# Tuning a nanobody against a Roadblock/LC7 protein

The target is a bacterial Roadblock/LC7 domain-containing protein.

Target sequence: MSTAVSPDGARSAVEKLRDICADLRSCAIVGADGEVLAMSSENGWGAPVEQLWRAADEAGGGEVLQVHVATGGGELFAARSHEGGATAVATTNRFALASLMFCDLRAVLRDLELVAGPAPEGGDR

Starting nanobody sequence: QVQLQESGGGLVQAGGSLRLSCAASGSDDEFFIMGWYRQAPGKQREFVAISLVVITDYAGSVKGRFTISRDNAKNTVYLQMNSLEPEDTAVYYCNVFDDIDTYWGQGTQVTVSA

Predicted complex (target, then binder):
Amino acid sequence: MSTAVSPDGARSAVEKLRDICADLRSCAIVGADGEVLAMSSENGWGAPVEQLWRAADEAGGGEVLQVHVATGGGELFAARSHEGGATAVATTNRFALASLMFCDLRAVLRDLELVAGPAPEGGDR
Amino acid sequence: QVQLQESGGGLVQAGGSLRLSCAASGSDDEFFIMGWYRQAPGKQREFVAISLVVITDYAGSVKGRFTISRDNAKNTVYLQMNSLEPEDTAVYYCNVFDDIDTYWGQGTQVTVSA
Repeated sequence: MSTAVSPDGARSAVEKLRDICADLRSCAIVGADGEVLAMSSENGWGAPVEQLWRAADEAGGGEVLQVHVATGGGELFAARSHEGGATAVATTNRFALASLMFCDLRAVLRDLELVAGPAPEGGDR
Repeated sequence: QVQLQESGGGLVQAGGSLRLSCAASGSDDEFFIMGWYRQAPGKQREFVAISLVVITDYAGSVKGRFTISRDNAKNTVYLQMNSLEPEDTAVYYCNVFDDIDTYWGQGTQVTVSA
């Protein structure tokens, strides 16, 4: 996929997740190369996301599109539309409903893909 | 605020071993992700190893030689580095993610002589 996710679109996705996810602690939109495009906190998510997908792909024996990690302290959800796509990631309080969380994450990813602009090619963008 | 202290670096001959430690202080939180990165002079920081609960992953160049482990009771992550090679020479940084923020250590120097 060569479509670039816009920083404004990523910020809107973070704001939407904060509005609709009741148990949300943090969230971020991360680009294909690990760049954090928007986040709900001041520290970045980029490096952990790239390694998370690599570990998940190896464990699953193929392309993994979503991950859910539940611990005693909280839960982490990550989704992407395809290998090499942007990631929507969130952390929540314990006992968040995984199907609802992934529905929300995939909704913002779909919105991002609908509003994404073409990749810059040296224009005046 | 969370503070990370790496230790265990130093000078070692090729083929030797070192064990790095990174202790977190200033927080009573668990960490979802703990990992190690390194930066050699004149190069960009690169991934070495990551621990996500029970799942671990390694950079290809260190797989089979390095082992990441963690002690959640001590909020400490370790990197056991065996069969060291001169190209492993770098400043090693620990990295942890709780459930809101990512934190980085100050780094510990590892130097591997031929």

Every structure and effect described here comes from a computer prediction of the interface, not from a measurement.

1. Problem: The starting design is our first reference, the design to beat. It has no reliable pose, so its CDR3 residue T102 has no contacts to assign. Is binding preserved in the T102I mutant? Solution: Predicted binding is essentially unchanged. The isoleucine finds no consistent partner on the target, and the swap is dropped.

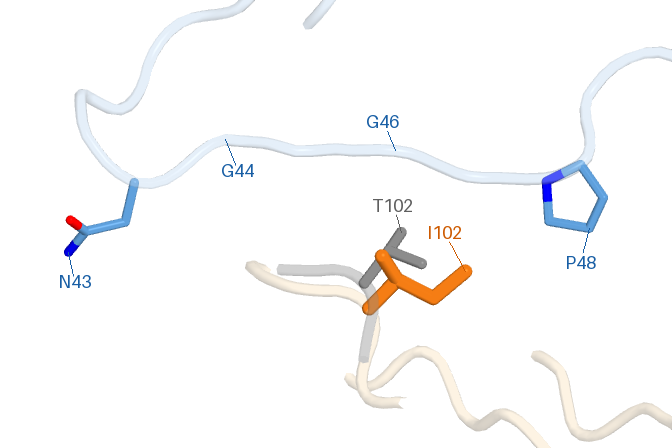
T102I near target N43, G44 and P48, with the old side chain gray, the new one orange and target residues blue. Each close-up shows one of several predicted models, with close polar atoms joined by dashes; a bond that most other predictions lack is treated as absent in the text.

2. Problem: Binder D57, in CDR2, likewise has no dependable contacts. Does D57S impair binding? Solution: No, it improves predicted binding and becomes the reference. The serine rests against target R54 and A55 and hydrogen bonds to E58. A small, neutral side chain probably suits that acidic neighbor better than aspartate does.

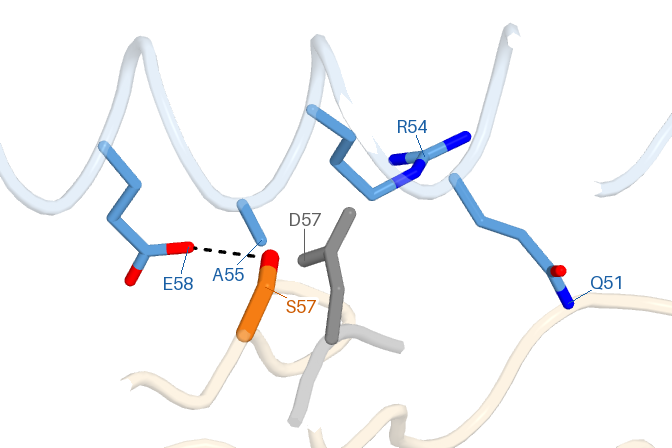
D57S beside target Q51, R54, A55 and E58.

3. Problem: Binder F32, in CDR1, lies across target T71, G74, E75, L76 and T91, while T56, in CDR2, grazes target E58. What does F32M+T56L do to affinity? Solution: It leaves predicted affinity about the same, and the reference stands. Methionine keeps only target E75 and L76, and leucine makes no lasting contact. The pose shifts, and new packing on target A47, P48 and Q51 may offset the losses.

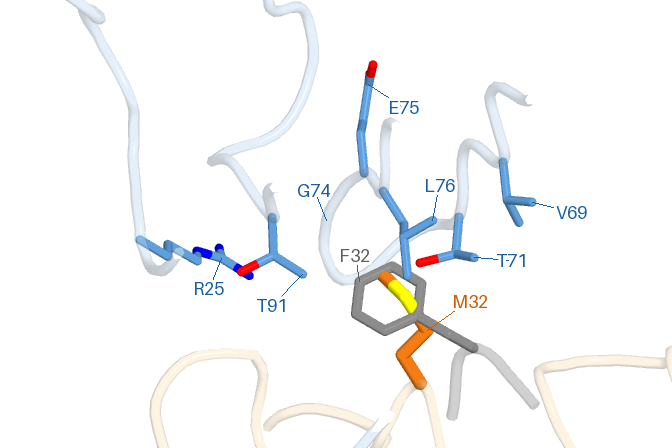
F32M among target T71, G74, E75, L76 and T91.

4. Problem: Binder S57 touches target R54 and A55 and hydrogen bonds to E58. Is the effect of S57N positive, negative or null? Solution: Negative in the prediction, so serine stays. The binder can no longer be placed reliably. Asparagine is neutral but shaped like aspartate, which suggests that size matters here.

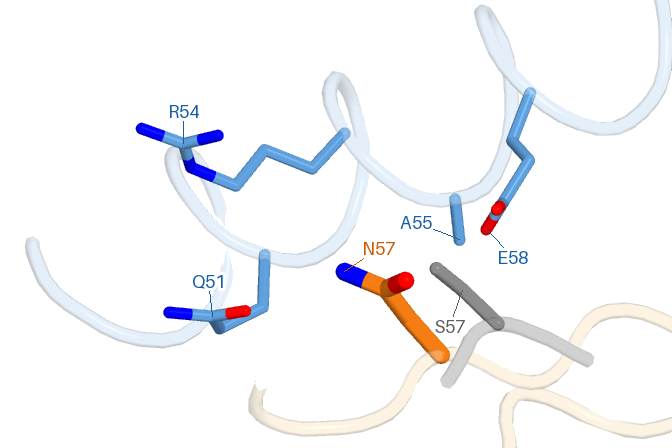
S57N beside target Q51, R54, A55 and E58.

5. Problem: Binder F97, in CDR3, sits against target W45, P48 and L76. Does F97I make the binder less effective? Solution: No, it is predicted to be about equally effective, and the reference is unchanged. Isoleucine loses L76 but keeps W45 and P48, so this hydrophobic patch seems not to require an aromatic partner.

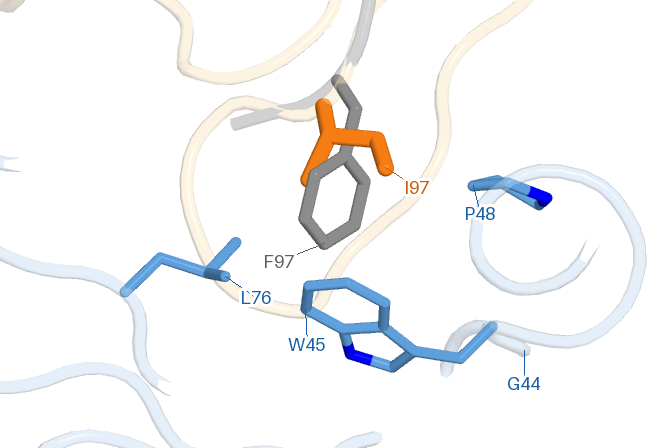
F97I with target W45, P48 and L76.

6. Problem: Binder F31, in CDR1, brushes target T71, and binder S57 meets target R54, A55 and E58. Would F31Y+S57R hurt the binder's grip? Solution: Yes, modelled binding weakens and the pair is discarded. No trustworthy pose remains. Arginine may be too bulky beside target R54, but the two swaps cannot be separated.

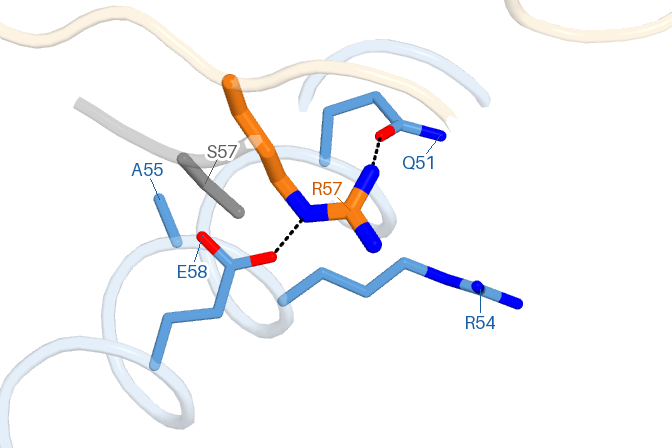
S57R beside target Q51, R54, A55 and E58.

7. Problem: Binder N95, in CDR3, hydrogen bonds to target Q51. Is binding preserved in the N95G mutant? Solution: Yes, predicted binding is essentially preserved, and the reference stays. Glycine makes no stable contact, while binder F47 now leans on Q51. The hydrogen bond appears dispensable.

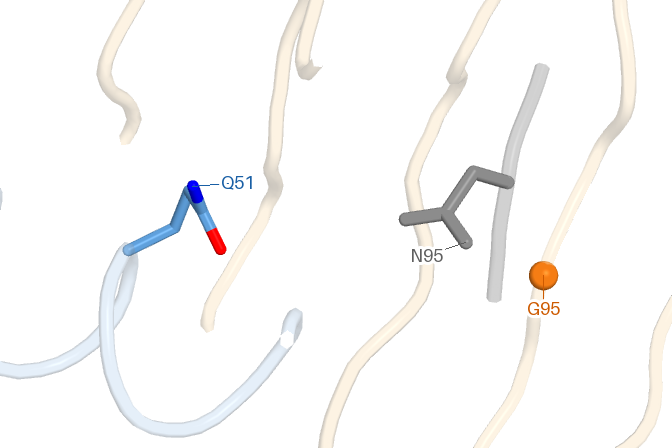
N95G next to target Q51.

8. Problem: Binder I50, in CDR2, rests on target Q51, and binder F97 on target W45, P48 and L76. Does I50Y+F97L impair binding? Solution: Yes, computed binding is impaired, and neither swap is kept. The pose becomes uncertain. Since position 97 tolerates isoleucine, crowding by the tyrosine is the likelier cause, though it is not tested alone.

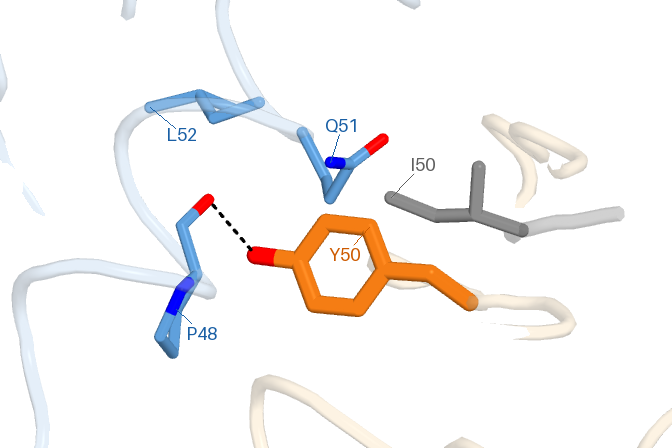
I50Y with target P48, Q51 and L52.

9. Problem: Binder Y58, in CDR2, only skims target E58. What does Y58P do to affinity? Solution: It reduces predicted affinity, so tyrosine stays. The mutant has no dependable pose. Proline restricts the backbone and removes an amide hydrogen, which could disturb the neighboring binder S57.

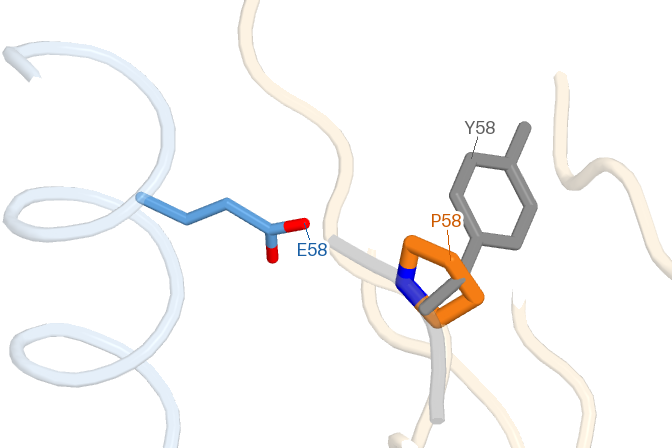
Y58P next to target E58.

10. Problem: Binder D101, in CDR3, lightly contacts target N43 and G44. Is the effect of D101Q positive, negative or null? Solution: Null in the prediction, and the swap is set aside. Glutamine only grazes N43, so in this pose neither side chain seems to contribute much.

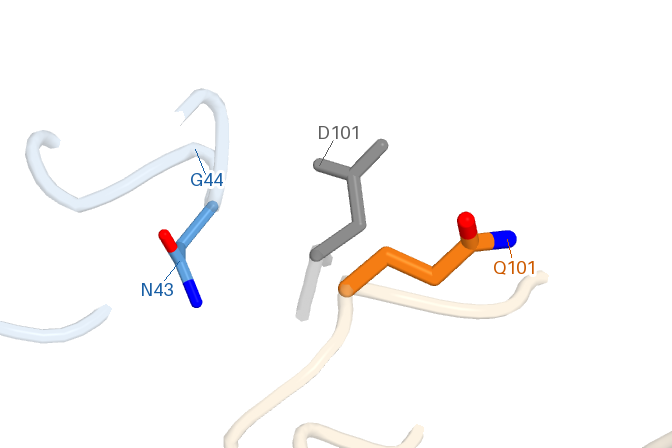
D101Q near target N43 and G44.

11. Problem: Binder D99, in CDR3, has a salt bridge to target R25, a backbone hydrogen bond to N43 and packing against T91. Does D99P make the binder less effective? Solution: No, it is predicted to be more effective, and this mutant becomes the reference. Proline lies against target R25, with backbone hydrogen bonds to S26 and T91, while binder D29 takes over the salt bridge. Proline may stiffen the loop in a shape that fits.

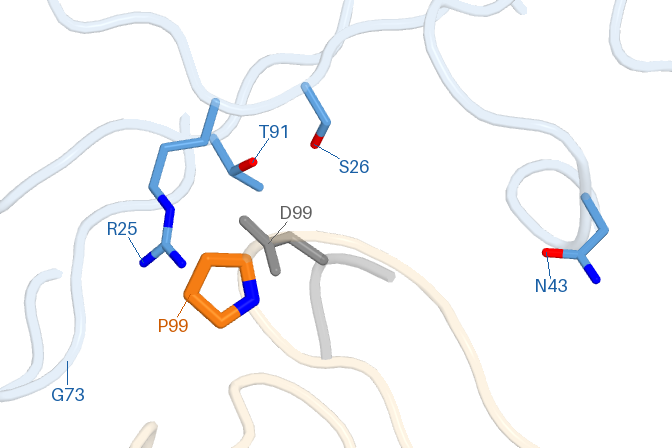
D99P among target R25, S26, N43 and T91.

12. Problem: Binder L52, in CDR2, contacts target V69, and binder T102 now brushes target G44 and W45. Would L52V+T102V hurt the grip? Solution: No, the modelled grip improves, and both swaps join the reference. Binder V52 meets the target's own L52. Binder V102 sits against target W45 and P48, with a backbone hydrogen bond to N43. Binder I100 gains a backbone hydrogen bond to target S26, and binder D101 bonds to target S41 and N43. CDR3 seems better seated, but either swap could be responsible.

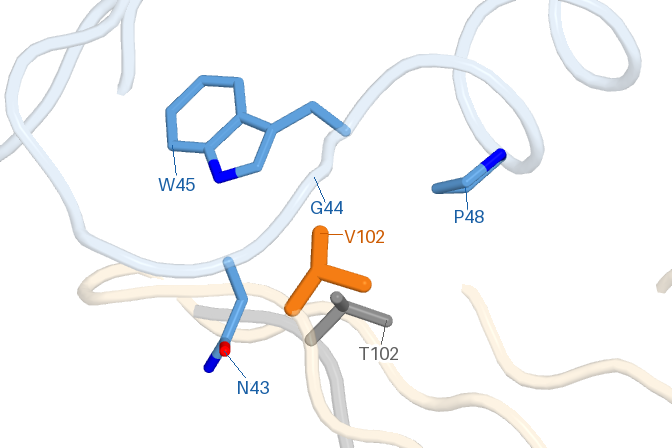
T102V with target N43, G44, W45 and P48.

13. Problem: Binder D101 hydrogen bonds to target S41, N43 and W45, and binder V102 contacts target N43, W45 and P48. Is binding preserved in D101N+V102L? Solution: No, predicted binding is reduced, and the reference holds. Asparagine keeps only N43, and leucine lies on target G44 and P48. Both positions lose W45, which, with the thinner hydrogen bond network, may explain the drop.

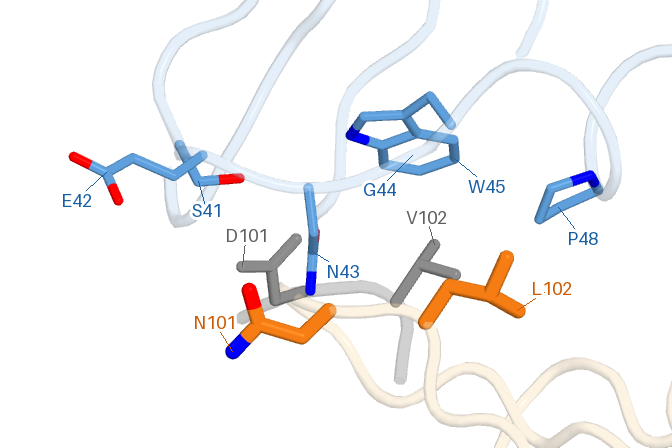
D101N+V102L near target S41, N43, G44, W45 and P48.

14. Problem: Binder I50 touches target Q51, and I100, in CDR3, has a backbone hydrogen bond to target S26. Does I50V+I100L impair binding? Solution: No, computed binding is left intact, and the reference is unchanged. Valine still reaches Q51, and leucine rests on target R25. Contacts gained and lost elsewhere may roughly cancel.

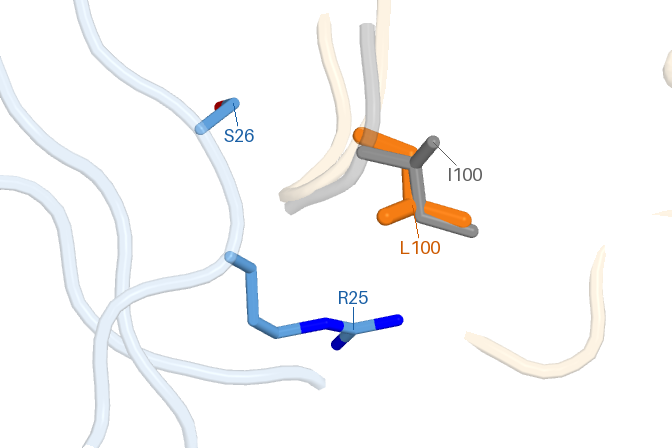
I100L beside target R25 and S26.

15. Problem: In the binder's CDR3, F97 now covers target W45, P48, L76 and T91, and its neighbor D98 just reaches target T91. What does F97L+D98N do to affinity? Solution: It raises predicted affinity, giving a new reference. Leucine keeps W45 and P48, asparagine still grazes T91, and binder F47 gains target R54. These contacts do not clearly explain the gain or show which swap drives it.

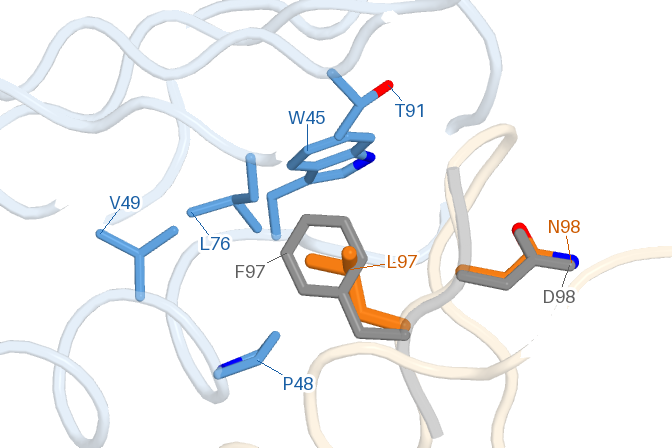
F97L+D98N with target W45, P48, L76 and T91.

16. Problem: Binder E30, in CDR1, skims target T71, G72 and G73. Is the effect of E30D positive, negative or null? Solution: Strongly negative in the prediction, so glutamate stays. Aspartate hydrogen bonds to the G73 backbone, while binder D101 loses its bond to target W45. Such modest changes do not account for so large a drop.

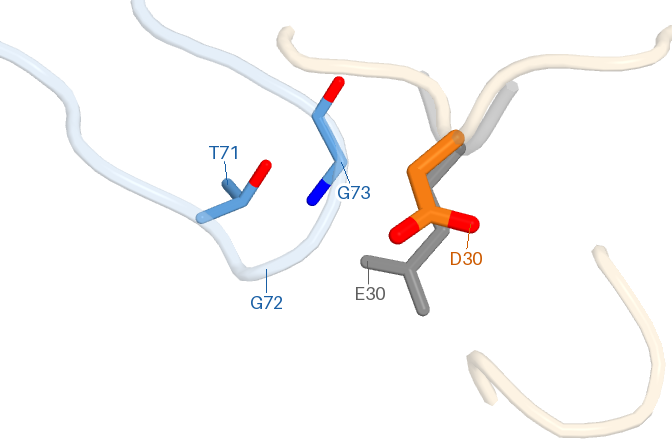
E30D near target T71, G72 and G73.

17. Problem: Binder E30 has those same light contacts, and binder I100 now brushes target R25, S26, S40 and W45. Does E30D+I100D make the binder less effective? Solution: No, it is predicted to be about as effective as the reference, which stays. Binder D30 only grazes target T71, G72 and G73, while binder D100 forms a salt bridge with target R25. Compared with E30D alone, I100D recovers the loss, plausibly through that charge pair.

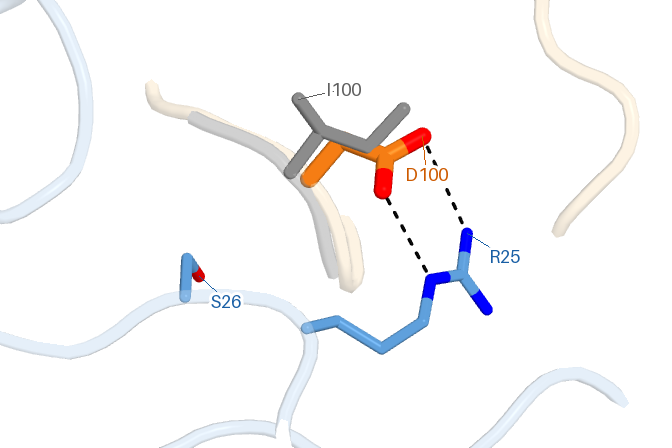
I100D beside target R25 and S26.

18. Problem: Binder S57 hydrogen bonds to target R54 and E58 and touches A55, while binder N95 just reaches target P48. Would S57R+N95L hurt the grip? Solution: Yes, modelled binding weakens sharply, and both swaps are discarded. Leucine rests on P48. Arginine gains a salt bridge to target E58 and a hydrogen bond to Q51, but brings its positive charge close to R54, which loses contacts with binder F47 and Y58. Crowding and repulsion are plausible causes, though N95L may contribute.

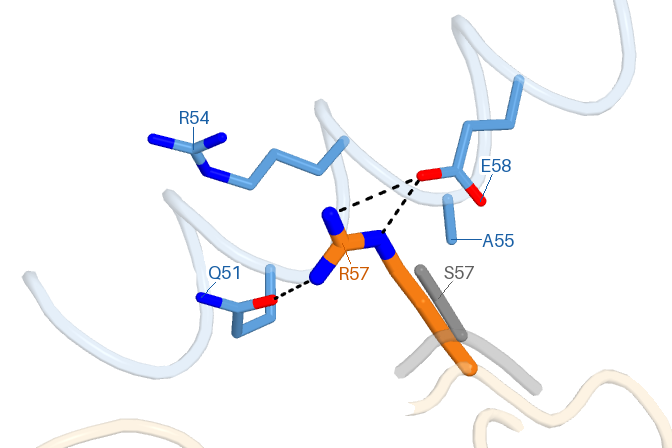
S57R among target Q51, R54, A55 and E58.

19. Problem: Binder V52 sits against target L52. Is binding preserved in the V52F mutant? Solution: No, predicted binding is reduced, and valine stays. Phenylalanine reaches target L52, V67 and V69, but binder F47 loses target R54. The larger ring may gain its contacts at the expense of the fit nearby.

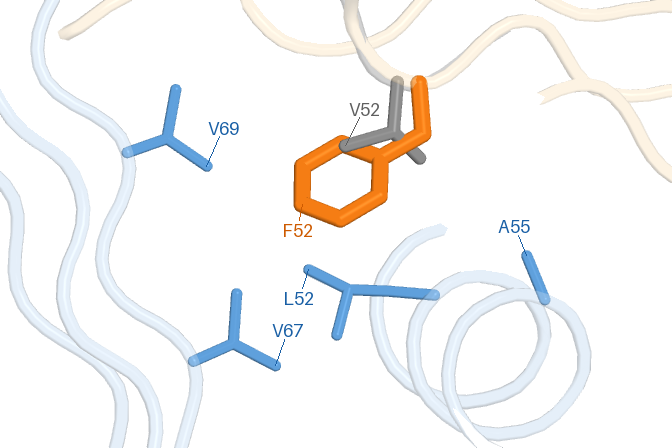
V52F with target L52, A55, V67 and V69.

The best design is the reference from mutant 15, carrying L52V+D57S+F97L+D98N+D99P+T102V. Its predicted binding is far better than that of the start, and its interface is modelled with confidence.

Final sequence: QVQLQESGGGLVQAGGSLRLSCAASGSDDEFFIMGWYRQAPGKQREFVAISVVVITSYAGSVKGRFTISRDNAKNTVYLQMNSLEPEDTAVYYCNVLNPIDVYWGQGTQVTVSA

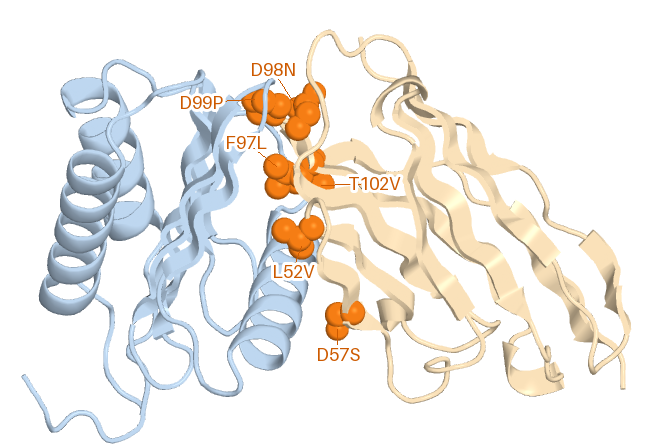
The final complex, with the target pale blue, the binder pale orange and side chains that differ from the start as orange spheres.

So what does this target want? The predictions favor a small hydrogen bonding side chain at binder position 57, where serine fits among target R54, A55 and E58. In CDR3 they favor proline at 99, against target R25, and moderate hydrophobic side chains, leucine at 97 and valine at 102, over target W45 and P48. Binder D101 supplies hydrogen bonds to target S40, S41 and W45, and a compact valine at binder 52 meets target L52. The gains involving 52, 97, 98 and 102 come from paired swaps, so their individual shares are unknown.

Unchanged binder residues complete the modelled interface. D29 pairs with target R25, F32 covers the target's strands, and Y37, F47 and I50 gather around target Q51.

The predictions argue against aspartate or asparagine at binder 57, and probably arginine too. They also disfavor proline at 58, phenylalanine at 52, the pairs I50Y+F97L and D101N+V102L, and E30D on its own. At binder 52 and 57 especially, they favor a compact side chain over a bulky one that reaches more of the target.